Designing an antibody Fv against RusA

The target is crossover junction endodeoxyribonuclease RusA: MSKLKLGEELINLTEFFMAMEPPTVTHQEHKVTIVNGRPVFYDPPELKAAKEKLIGNLYKYRIMEPYRTGVRLITKWCFPKKEHKDGEYRITKPDTDNLQKMLKDCMTLVGFWKDDALVASEITEKFWAKTPGIYIRIEEL

The starting Fv, with its heavy chain (HC) and light chain (LC) each numbered sequentially, is: VH: EVQLVESGGGLVQPGGSLRLSCAASGFTISSRYIHWVRQAPGKGLEWVARIYARSRTTRYADSVKGRFTISADTSKNTAYLQMNSLRAEDTAVYYCSRNLNPTSPALSVWGQGTLVTVSS VL: DIQMTQSPSSLSASVGDRVTITCRASQDILDFLAWYQQKPGKAPKLLIYSGDDLQSGVPSRFSGSRSGTDFTLTISSLQPEDFATYYCQQADFTDHTFGQGTKVEIK

The two are predicted to dock like this:
Amino acid sequence: MSKLKLGEELINLTEFFMAMEPPTVTHQEHKVTIVNGRPVFYDPPELKAAKEKLIGNLYKYRIMEPYRTGVRLITKWCFPKKEHKDGEYRITKPDTDNLQKMLKDCMTLVGFWKDDALVASEITEKFWAKTPGIYIRIEEL
Amino acid sequence: EVQLVESGGGLVQPGGSLRLSCAASGFTISSRYIHWVRQAPGKGLEWVARIYARSRTTRYADSVKGRFTISADTSKNTAYLQMNSLRAEDTAVYYCSRNLNPTSPALSVWGQGTLVTVSS
Amino acid sequence: DIQMTQSPSSLSASVGDRVTITCRASQDILDFLAWYQQKPGKAPKLLIYSGDDLQSGVPSRFSGSRSGTDFTLTISSLQPEDFATYYCQQADFTDHTFGQGTKVEIK
């Protein structure tokens, strides 16, 4: 994590582009099974794999100290463009809210913050792109 | 049709301040990154700063951090570069420019430039 | 910060020559590399983006390529209007460093 000096104050700024094919499997609904006559919720195998992929890539950008104050999270989800134009908004599934939920869960596990409740502001965009990946910026509020 | 027009350059003394404007037409700046790139006389291009107005995400070159502030007024479709504590080495033609598309940061649209001269 | 090293700093060539300019990044920048042309007194003009994509309206004699951190701009048959200074730039979401430029002069 680098600190940026702007004017007379130090600013904690986390900003990176995580090169990967973003997952298309997201948390939509919990799966349910019955154990001892009671419902138990669990993640599907494909969602678990998607989270593991995110965690593995996020780990490369881990920070030494988690954010402890409110933050703004800014993301760009860059999916492989295939037949689409580079930079075209992706207006098909997966939904941005599901993508953000999965990402914030993974970022909490990696240690960007102790609780994603600290994410008080979110700006997210979803695209078709020549270079696939996830752009992430965290700004302290 | 898509244009960027810089203004506000001029002669200023060391330690002085100047505000540059970058007026956009043919597109809405809120959906794009606006950059400032400068070129000292007889020298190469040097990136200075950029802003994405929708999210207010900014970034600055080390040479200008703490002295320059990039901003945007979406109601006027205009970006600005506030330059404070100016030095002789800030003398340059200042270009504003715009990214190609949201996932390709290359600079596809450029203004004509505005000259800033810092001299006593 | 990433350093973008262009070579050569200048070259002389004749109309019709194949011209090659290289740009080396000090660390991996994926395909986030752009090439620009600048003529005296004019703003730069984008030629190539994302390493090898030709910008709309740019003649097909211009091409870009990548081998690891080495990027190449090629002009397959130099024309009189191609005498200019050429810049590479790391053009990604976080970093925007220009190379020092390569001046292409008529022989």
């Amino acid at each position: 994590m680098s600190k940026l000096k702007l004017g007379e104050e130090l600013i904690n700024l986390t900003e990176f582009f995580m090169a990967m094919e973003p997952p298309t499997v997201t948390h939509q609904e919990h799966k349910v099974t019955i154990v001892n006559g009671r419902p138990v919720f669990y993640d599907p195998p494909e969602l678990k794999a998607a989270k593991e992929k995110l965690i593995g890539n996020l780990y490369k950008y881990r920070i030494m100290e988690p954010y402890r104050t409110g933050v703004r999270l800014i993301t760009k989800w860059c999916f492989p463009k295939k037949e689409h134009k580079d930079g075209e908004y992706r207006i098909t599934k997966p939904d941005t809210d599901n993508l953000q939920k999965m990402l914030k869960d993974c970022m909490t596990l990696v240690g960007f913050w102790k609780d994603d409740a600290l994410v008080a502001s979110e700006i997210t965009e979803k695209f078709w792109a020549k270079t696939p990946g996830i752009y992430i910026r965290i700004e302290e509020l | 049709e898509v244009q960027l027009v810089e203004s506000g350059g001029g002669l200023v003394q060391p330690g002085g301040s100047l505000r540059l404007s970058c007026a956009a037409s043919g597109f809405t700046i809120s959906s794009r990154y606006i950059h400032w790139v400068r070129q000292a006389p007889g020298k190469g291009l040097e990136w200075v700063a950029r802003i994405y107005a929708r999210s207010r995400t900014t970034r600055y070159a080390d040479s200008v951090k703490g002295r320059f502030t990039i901003s945007a007024d979406t109601s006027k479709n205009t970006a600005y570069l506030q330059m404070n504590s100016l030095r002789a080495e800030d003398t340059a033609v200042y270009y504003c420019s715009r990214n190609l598309n949201p996932t390709s940061p290359a600079l596809s649209v450029w203004g004509q430039g505005t000259l800033v001269t810092v001299s006593s | 910060d990433i350093q973008m090293t262009q070579s050569p700093s200048s070259l002389s060539a004749s109309v019709g020559d194949r011209v090659t300019i290289t740009c080396r990044a000090s660390q991996d920048i994926l395909d986030f590399l752009a090439w620009y042309q600048q003529k005296p007194g004019k703003a730069p003009k984008l030629l190539i983006y994302s390493g090898d994509d030709l910008q709309s309206g740019v003649p097909s004699r211009f091409s870009g390529s990548r081998s690891g951190t080495d990027f190449t701009l090629t002009i397959s048959s130099l024309q009189p209007e191609d005498f200019a200074t050429y810049y590479c730039q790391q053009a990604d979401f976080t970093d925007h460093t220009f190379g020092q430029g390569t001046k292409v002069e008529i022989k």

Nothing here is measured; every structure and every change in binding is a model's prediction.

1. We begin with HC T57R and LC F93V. In this binder, the pair sharply reduces predicted binding. Beforehand, HC T57 in CDR-H2 rests against target I74 and R137, and LC F93 in CDR-L3 against target F17, K76 and Y135. The candidate cannot be placed reliably, so we have no new contacts to read. Arginine may be repelled by target R137, or valine may leave an aromatic patch underfilled. The starting Fv remains our working design.

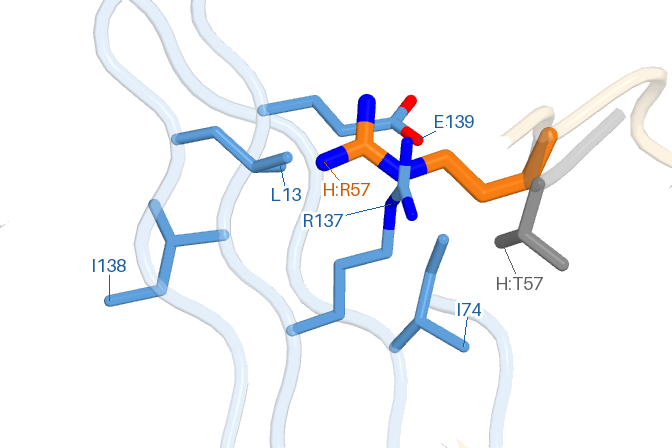
HC T57R, overlaid on the earlier pose near target I74 and R137, with the old side chain gray, the new one orange and target residues blue. Each close-up shows one of several predicted models, with close polar atoms joined by dashes; some don't hold up in repeat predictions, and the text doesn't count them.

2. Next come HC S55Q and LC Y49L. Their predicted effect on binding, judged against the working design, is neutral. Glutamine in CDR-H2 leans on target I123 as serine does. In the LC framework, leucine loses only tyrosine's glancing contact with target D86. Little changes at the interface, and neither mutation is kept.

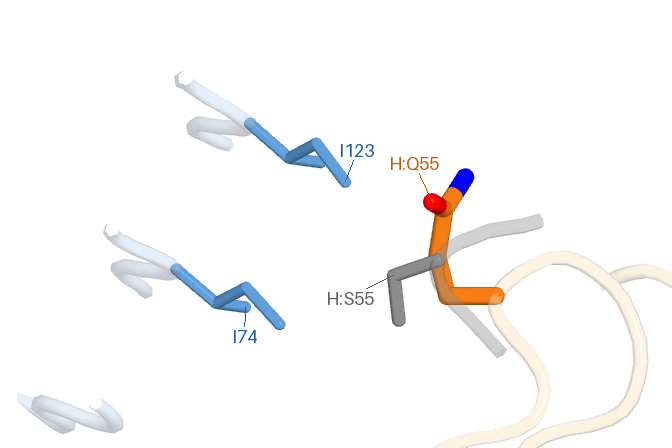
HC S55Q beside target I74 and I123.

3. Basically, HC S104D with LC D53N pushes predicted binding downward. In CDR-H3, serine's hydrogen bond to target D86 gives way to two neighboring negative charges. In CDR-L2, asparagine still touches target K130 but cannot form aspartate's salt bridge. Both changes look electrostatically unfavorable, though we cannot divide the blame. We drop both.

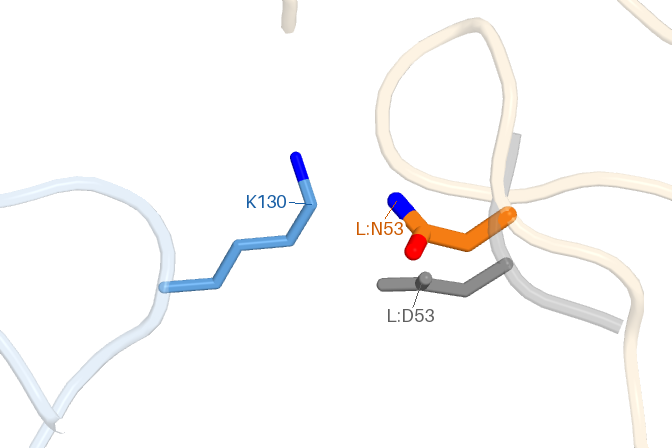
LC D53N beside target K130.

4. Carrying HC S55D and LC S50H, the binder is predicted to bind better than the working design. The aspartate retains the contact with target I123. The histidine, in CDR-L2, stays against target K130, although a backbone hydrogen bond to it disappears. These contacts do not explain the gain or tell us which mutation supplies it. This candidate becomes the working design.

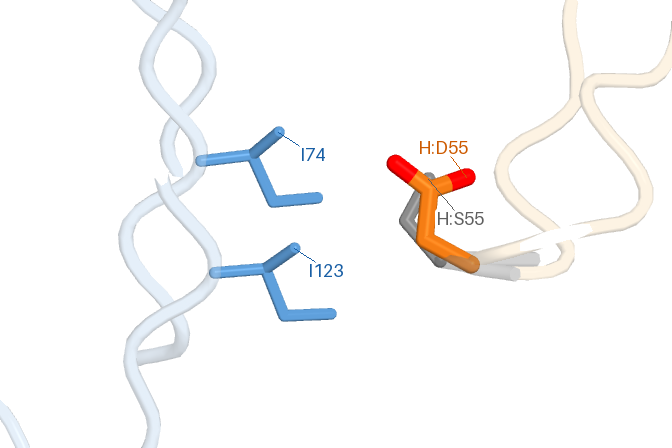
HC S55D beside target I74 and I123.

5. Bottom line on LC T94I: improved binding in the model. Threonine at this CDR-L3 position lies against target E15 and F16; isoleucine keeps both and also reaches target Y135. A larger, nonpolar side chain plausibly suits these aromatic neighbors better than a hydroxyl does. With a single mutation the credit is clear, and we carry it forward.

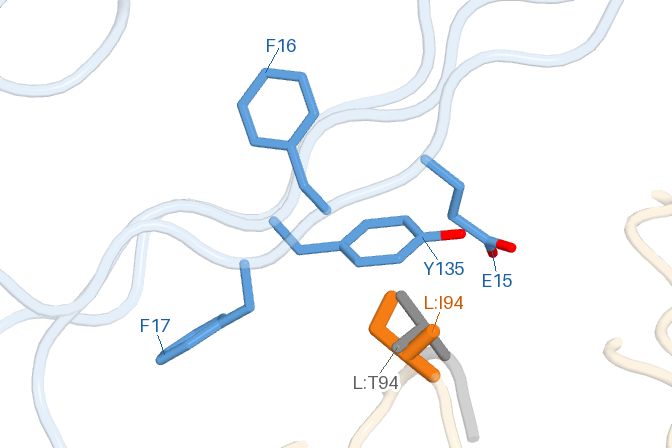
LC T94I among target E15, F16, F17 and Y135.

6. The candidate with LC L30G and LC F32H is built from the working design. Toward the target, it is predicted to be the weaker binder. Both positions sit in CDR-L1. Glycine gives up leucine's contacts with target F17 and A19, while histidine keeps target T131 but loses phenylalanine's contact with F17. Uncovering that hydrophobic ring is a likely cost, and neither mutation stays.

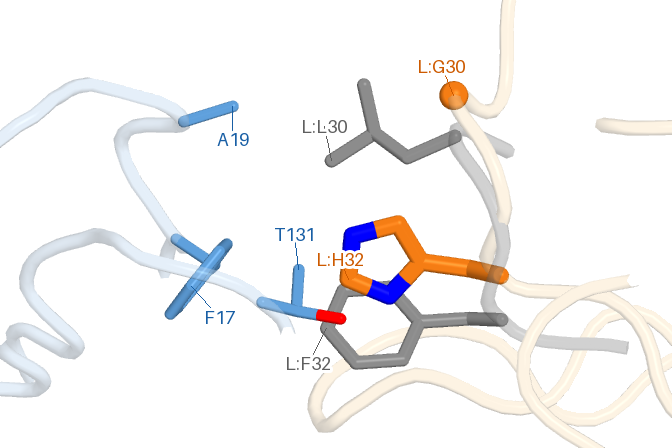
LC L30G and LC F32H near target F17, A19 and T131.

7. In this binder, HC T103I does not appreciably alter predicted binding. Threonine in CDR-H3 hydrogen-bonds to target D86 and the backbone of G87. Isoleucine loses those bonds, keeps the packing against target G87, F127 and A129, and adds C78. Nearby, HC S104 also loses its bond to target D86. Extra nonpolar contact may offset the polar losses. We keep threonine.

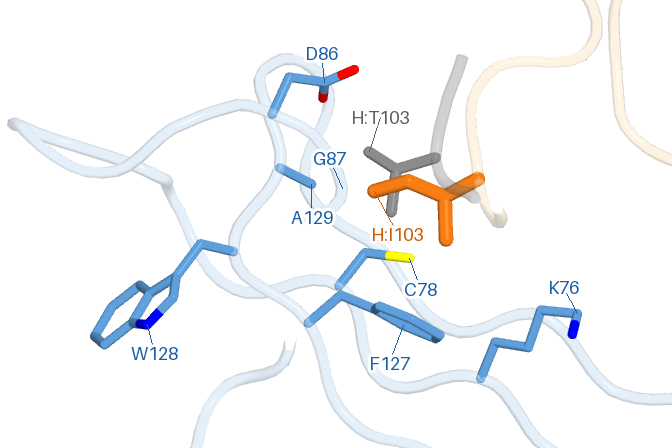
HC T103I among target C78, D86, G87, F127 and A129.

8. The computed effect of HC Y52S and HC D55V on binding, judged against the working design, is neutral. Shrinking the CDR-H2 tyrosine removes its contact with target K76 and its hydrogen bond to E125. HC D55, as now modelled, forms a salt bridge with target K76; valine loses that but still touches target I74 and I123. Meanwhile, HC P102 gains a backbone hydrogen bond to target K76, which may compensate. The working design stands.

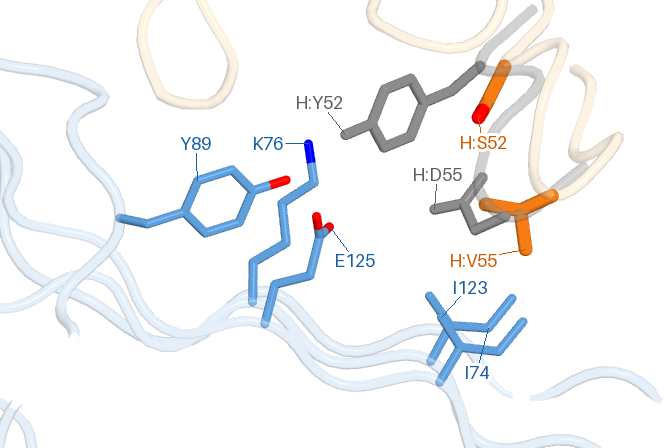
HC Y52S and HC D55V near target I74, K76, I123 and E125.

9. Basically, HC N101E with HC P102H moves predicted binding neither up nor down. In CDR-H3, asparagine hydrogen-bonds to both the side chain and backbone of target D86, whereas glutamate only grazes D86 and G87. Histidine keeps proline's contact with target F127 and trades G87 for Y89. HC Y33 also gains a hydrogen bond to target K76, so gains and losses may cancel. We adopt neither mutation.

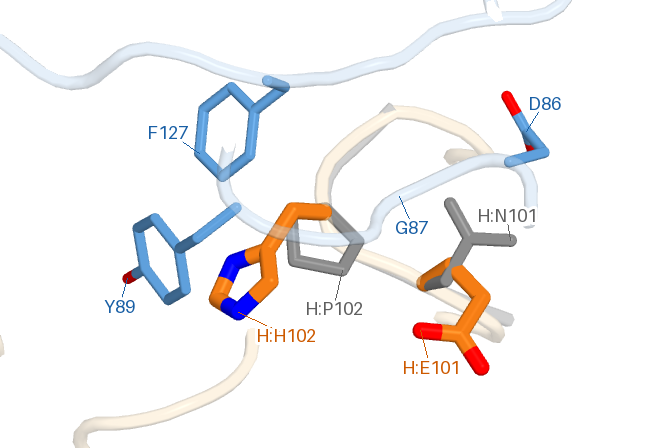
HC N101E and HC P102H near target D86, G87, Y89 and F127.

10. Carrying HC S104N, the binder is expected to bind much like the working design. Serine's hydrogen bond to target D86 dwindles to a faint contact, with a few shifts elsewhere. That bond therefore seems dispensable, suggesting that candidate 3 suffers instead from the added negative charge, the lost salt bridge, or both. Serine stays.

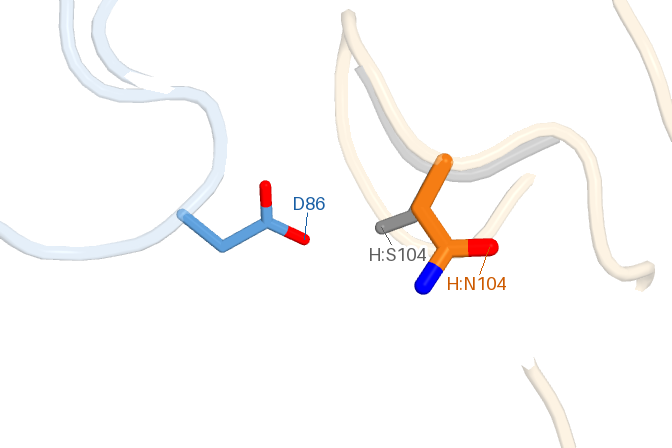
HC S104N beside target D86.

11. Bottom line on HC S104Y with LC H50N: poorer predicted binding. Tyrosine merely brushes target D86 where serine makes a hydrogen bond, and HC N101 loses its hold on that residue too. The LC asparagine keeps the contact with target K130 and adds hydrogen bonds to it and to D86. Perhaps the bulky tyrosine disturbs CDR-H3, or perhaps histidine offers something the contacts miss. We discard the pair.

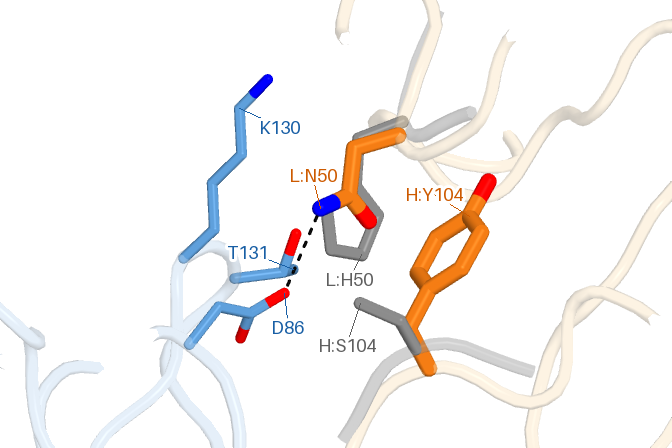
HC S104Y and LC H50N near target D86, K130 and T131.

12. From the working design comes a candidate with HC Y33S and HC P105Y. Toward the target, it is the stronger binder in the model. Serine in CDR-H1 gives up tyrosine's packing against target K76, while the new CDR-H3 tyrosine just reaches that lysine, where proline has no lasting target contact. Elsewhere, LC F93 gains target C78, HC D55 leaves target I123, and HC S104 loses its bond to target D86. The loops may settle differently, but the contacts offer no clear explanation. Both mutations join the working design.

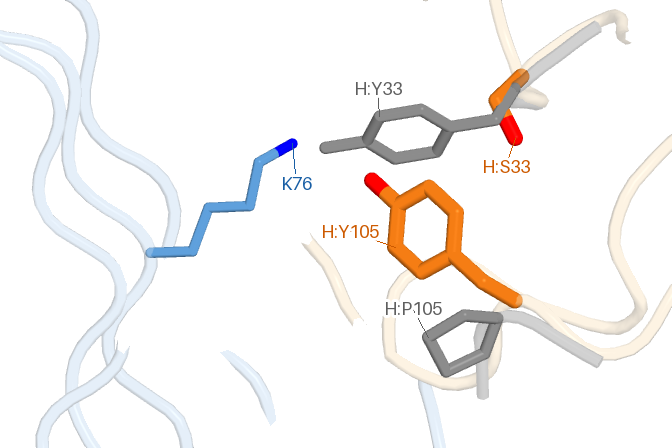
HC Y33S and HC P105Y around target K76.

13. Now HC T103I returns on the updated working design. In this binder, it again leaves predicted binding about the same. Isoleucine once more exchanges hydrogen bonds to target D86 and G87 for contact with C78. This time LC F93 loses target C78 and LC I94 loses target Y135, so packing seems to be redistributed rather than increased. We retain threonine.

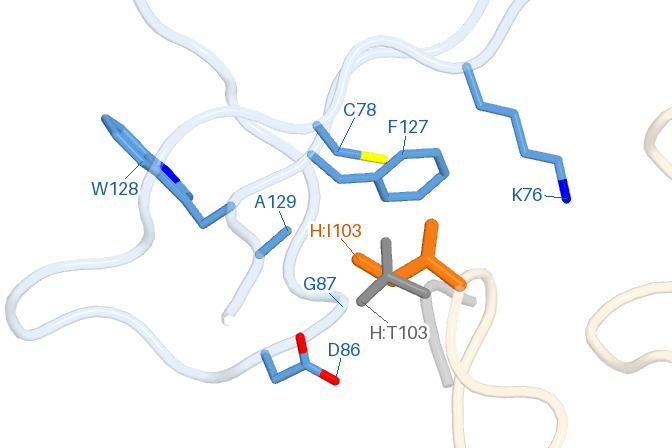
HC T103I with target K76, C78, D86, G87, F127 and A129.

14. The predicted effect of HC R50W and HC R59Y on binding, judged against the working design, is a reduction. Both CDR-H2 arginines form salt bridges with target E15, despite lying near the positive target R137. Their aromatic replacements only skim the surface. Losing the charge pairing probably outweighs any relief from repulsion, even with a hydrogen bond gained between HC Y52 and target E125. The arginines stay.

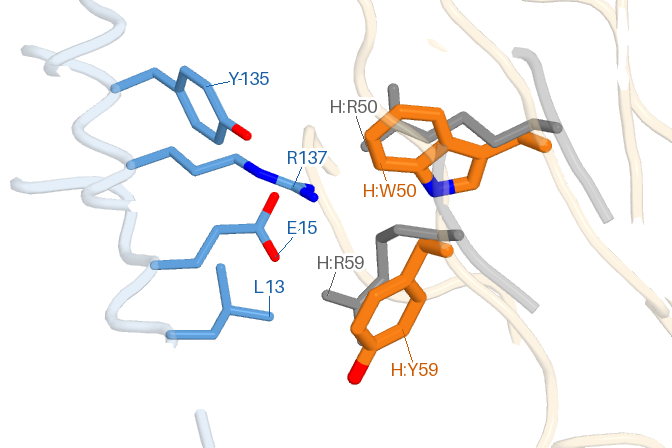
HC R50W and HC R59Y near target L13, E15, Y135 and R137.

The best design overall is therefore candidate 12, carrying HC Y33S, S55D and P105Y with LC S50H and T94I. Its interface is modelled with confidence, and it is predicted to bind far better than the starting Fv.

Here is its sequence: VH: EVQLVESGGGLVQPGGSLRLSCAASGFTISSRSIHWVRQAPGKGLEWVARIYARDRTTRYADSVKGRFTISADTSKNTAYLQMNSLRAEDTAVYYCSRNLNPTSYALSVWGQGTLVTVSS VL: DIQMTQSPSSLSASVGDRVTITCRASQDILDFLAWYQQKPGKAPKLLIYHGDDLQSGVPSRFSGSRSGTDFTLTISSLQPEDFATYYCQQADFIDHTFGQGTKVEIK

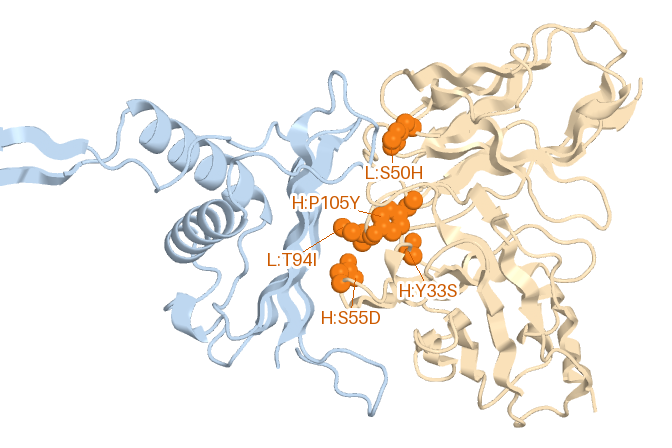
The final complex, with the target pale blue, the binder pale orange and side chains that differ from the start as orange spheres.

So what does RusA want from a binder? First, the predictions favor substantial nonpolar side chains around target F16, F17 and Y135, supplied here by LC L30, F32, F93 and I94. Isoleucine at LC 94 is the only gain we can assign to one mutation. Second, they favor complementary charges: HC R50 and R59 facing target E15, and LC D52 and D53 facing target K130. They also favor HC D55 with LC H50, and HC S33 with HC Y105, though each gain is seen only as a pair.

HC 101 to 103 cover target D86, G87 and F127, and here the predictions are more permissive. Threonine and isoleucine fare alike at HC 103, as do serine and asparagine next door at HC 104, so a modelled hydrogen bond need not be an essential one.

What to avoid is inferred from paired mutations. The predictions disfavor stripping hydrophobic cover from target F17 and removing the salt bridges to target E15 or K130. They also suggest caution with arginine at HC 57, beside target R137, and with an acidic or bulky aromatic side chain at HC 104, beside target D86.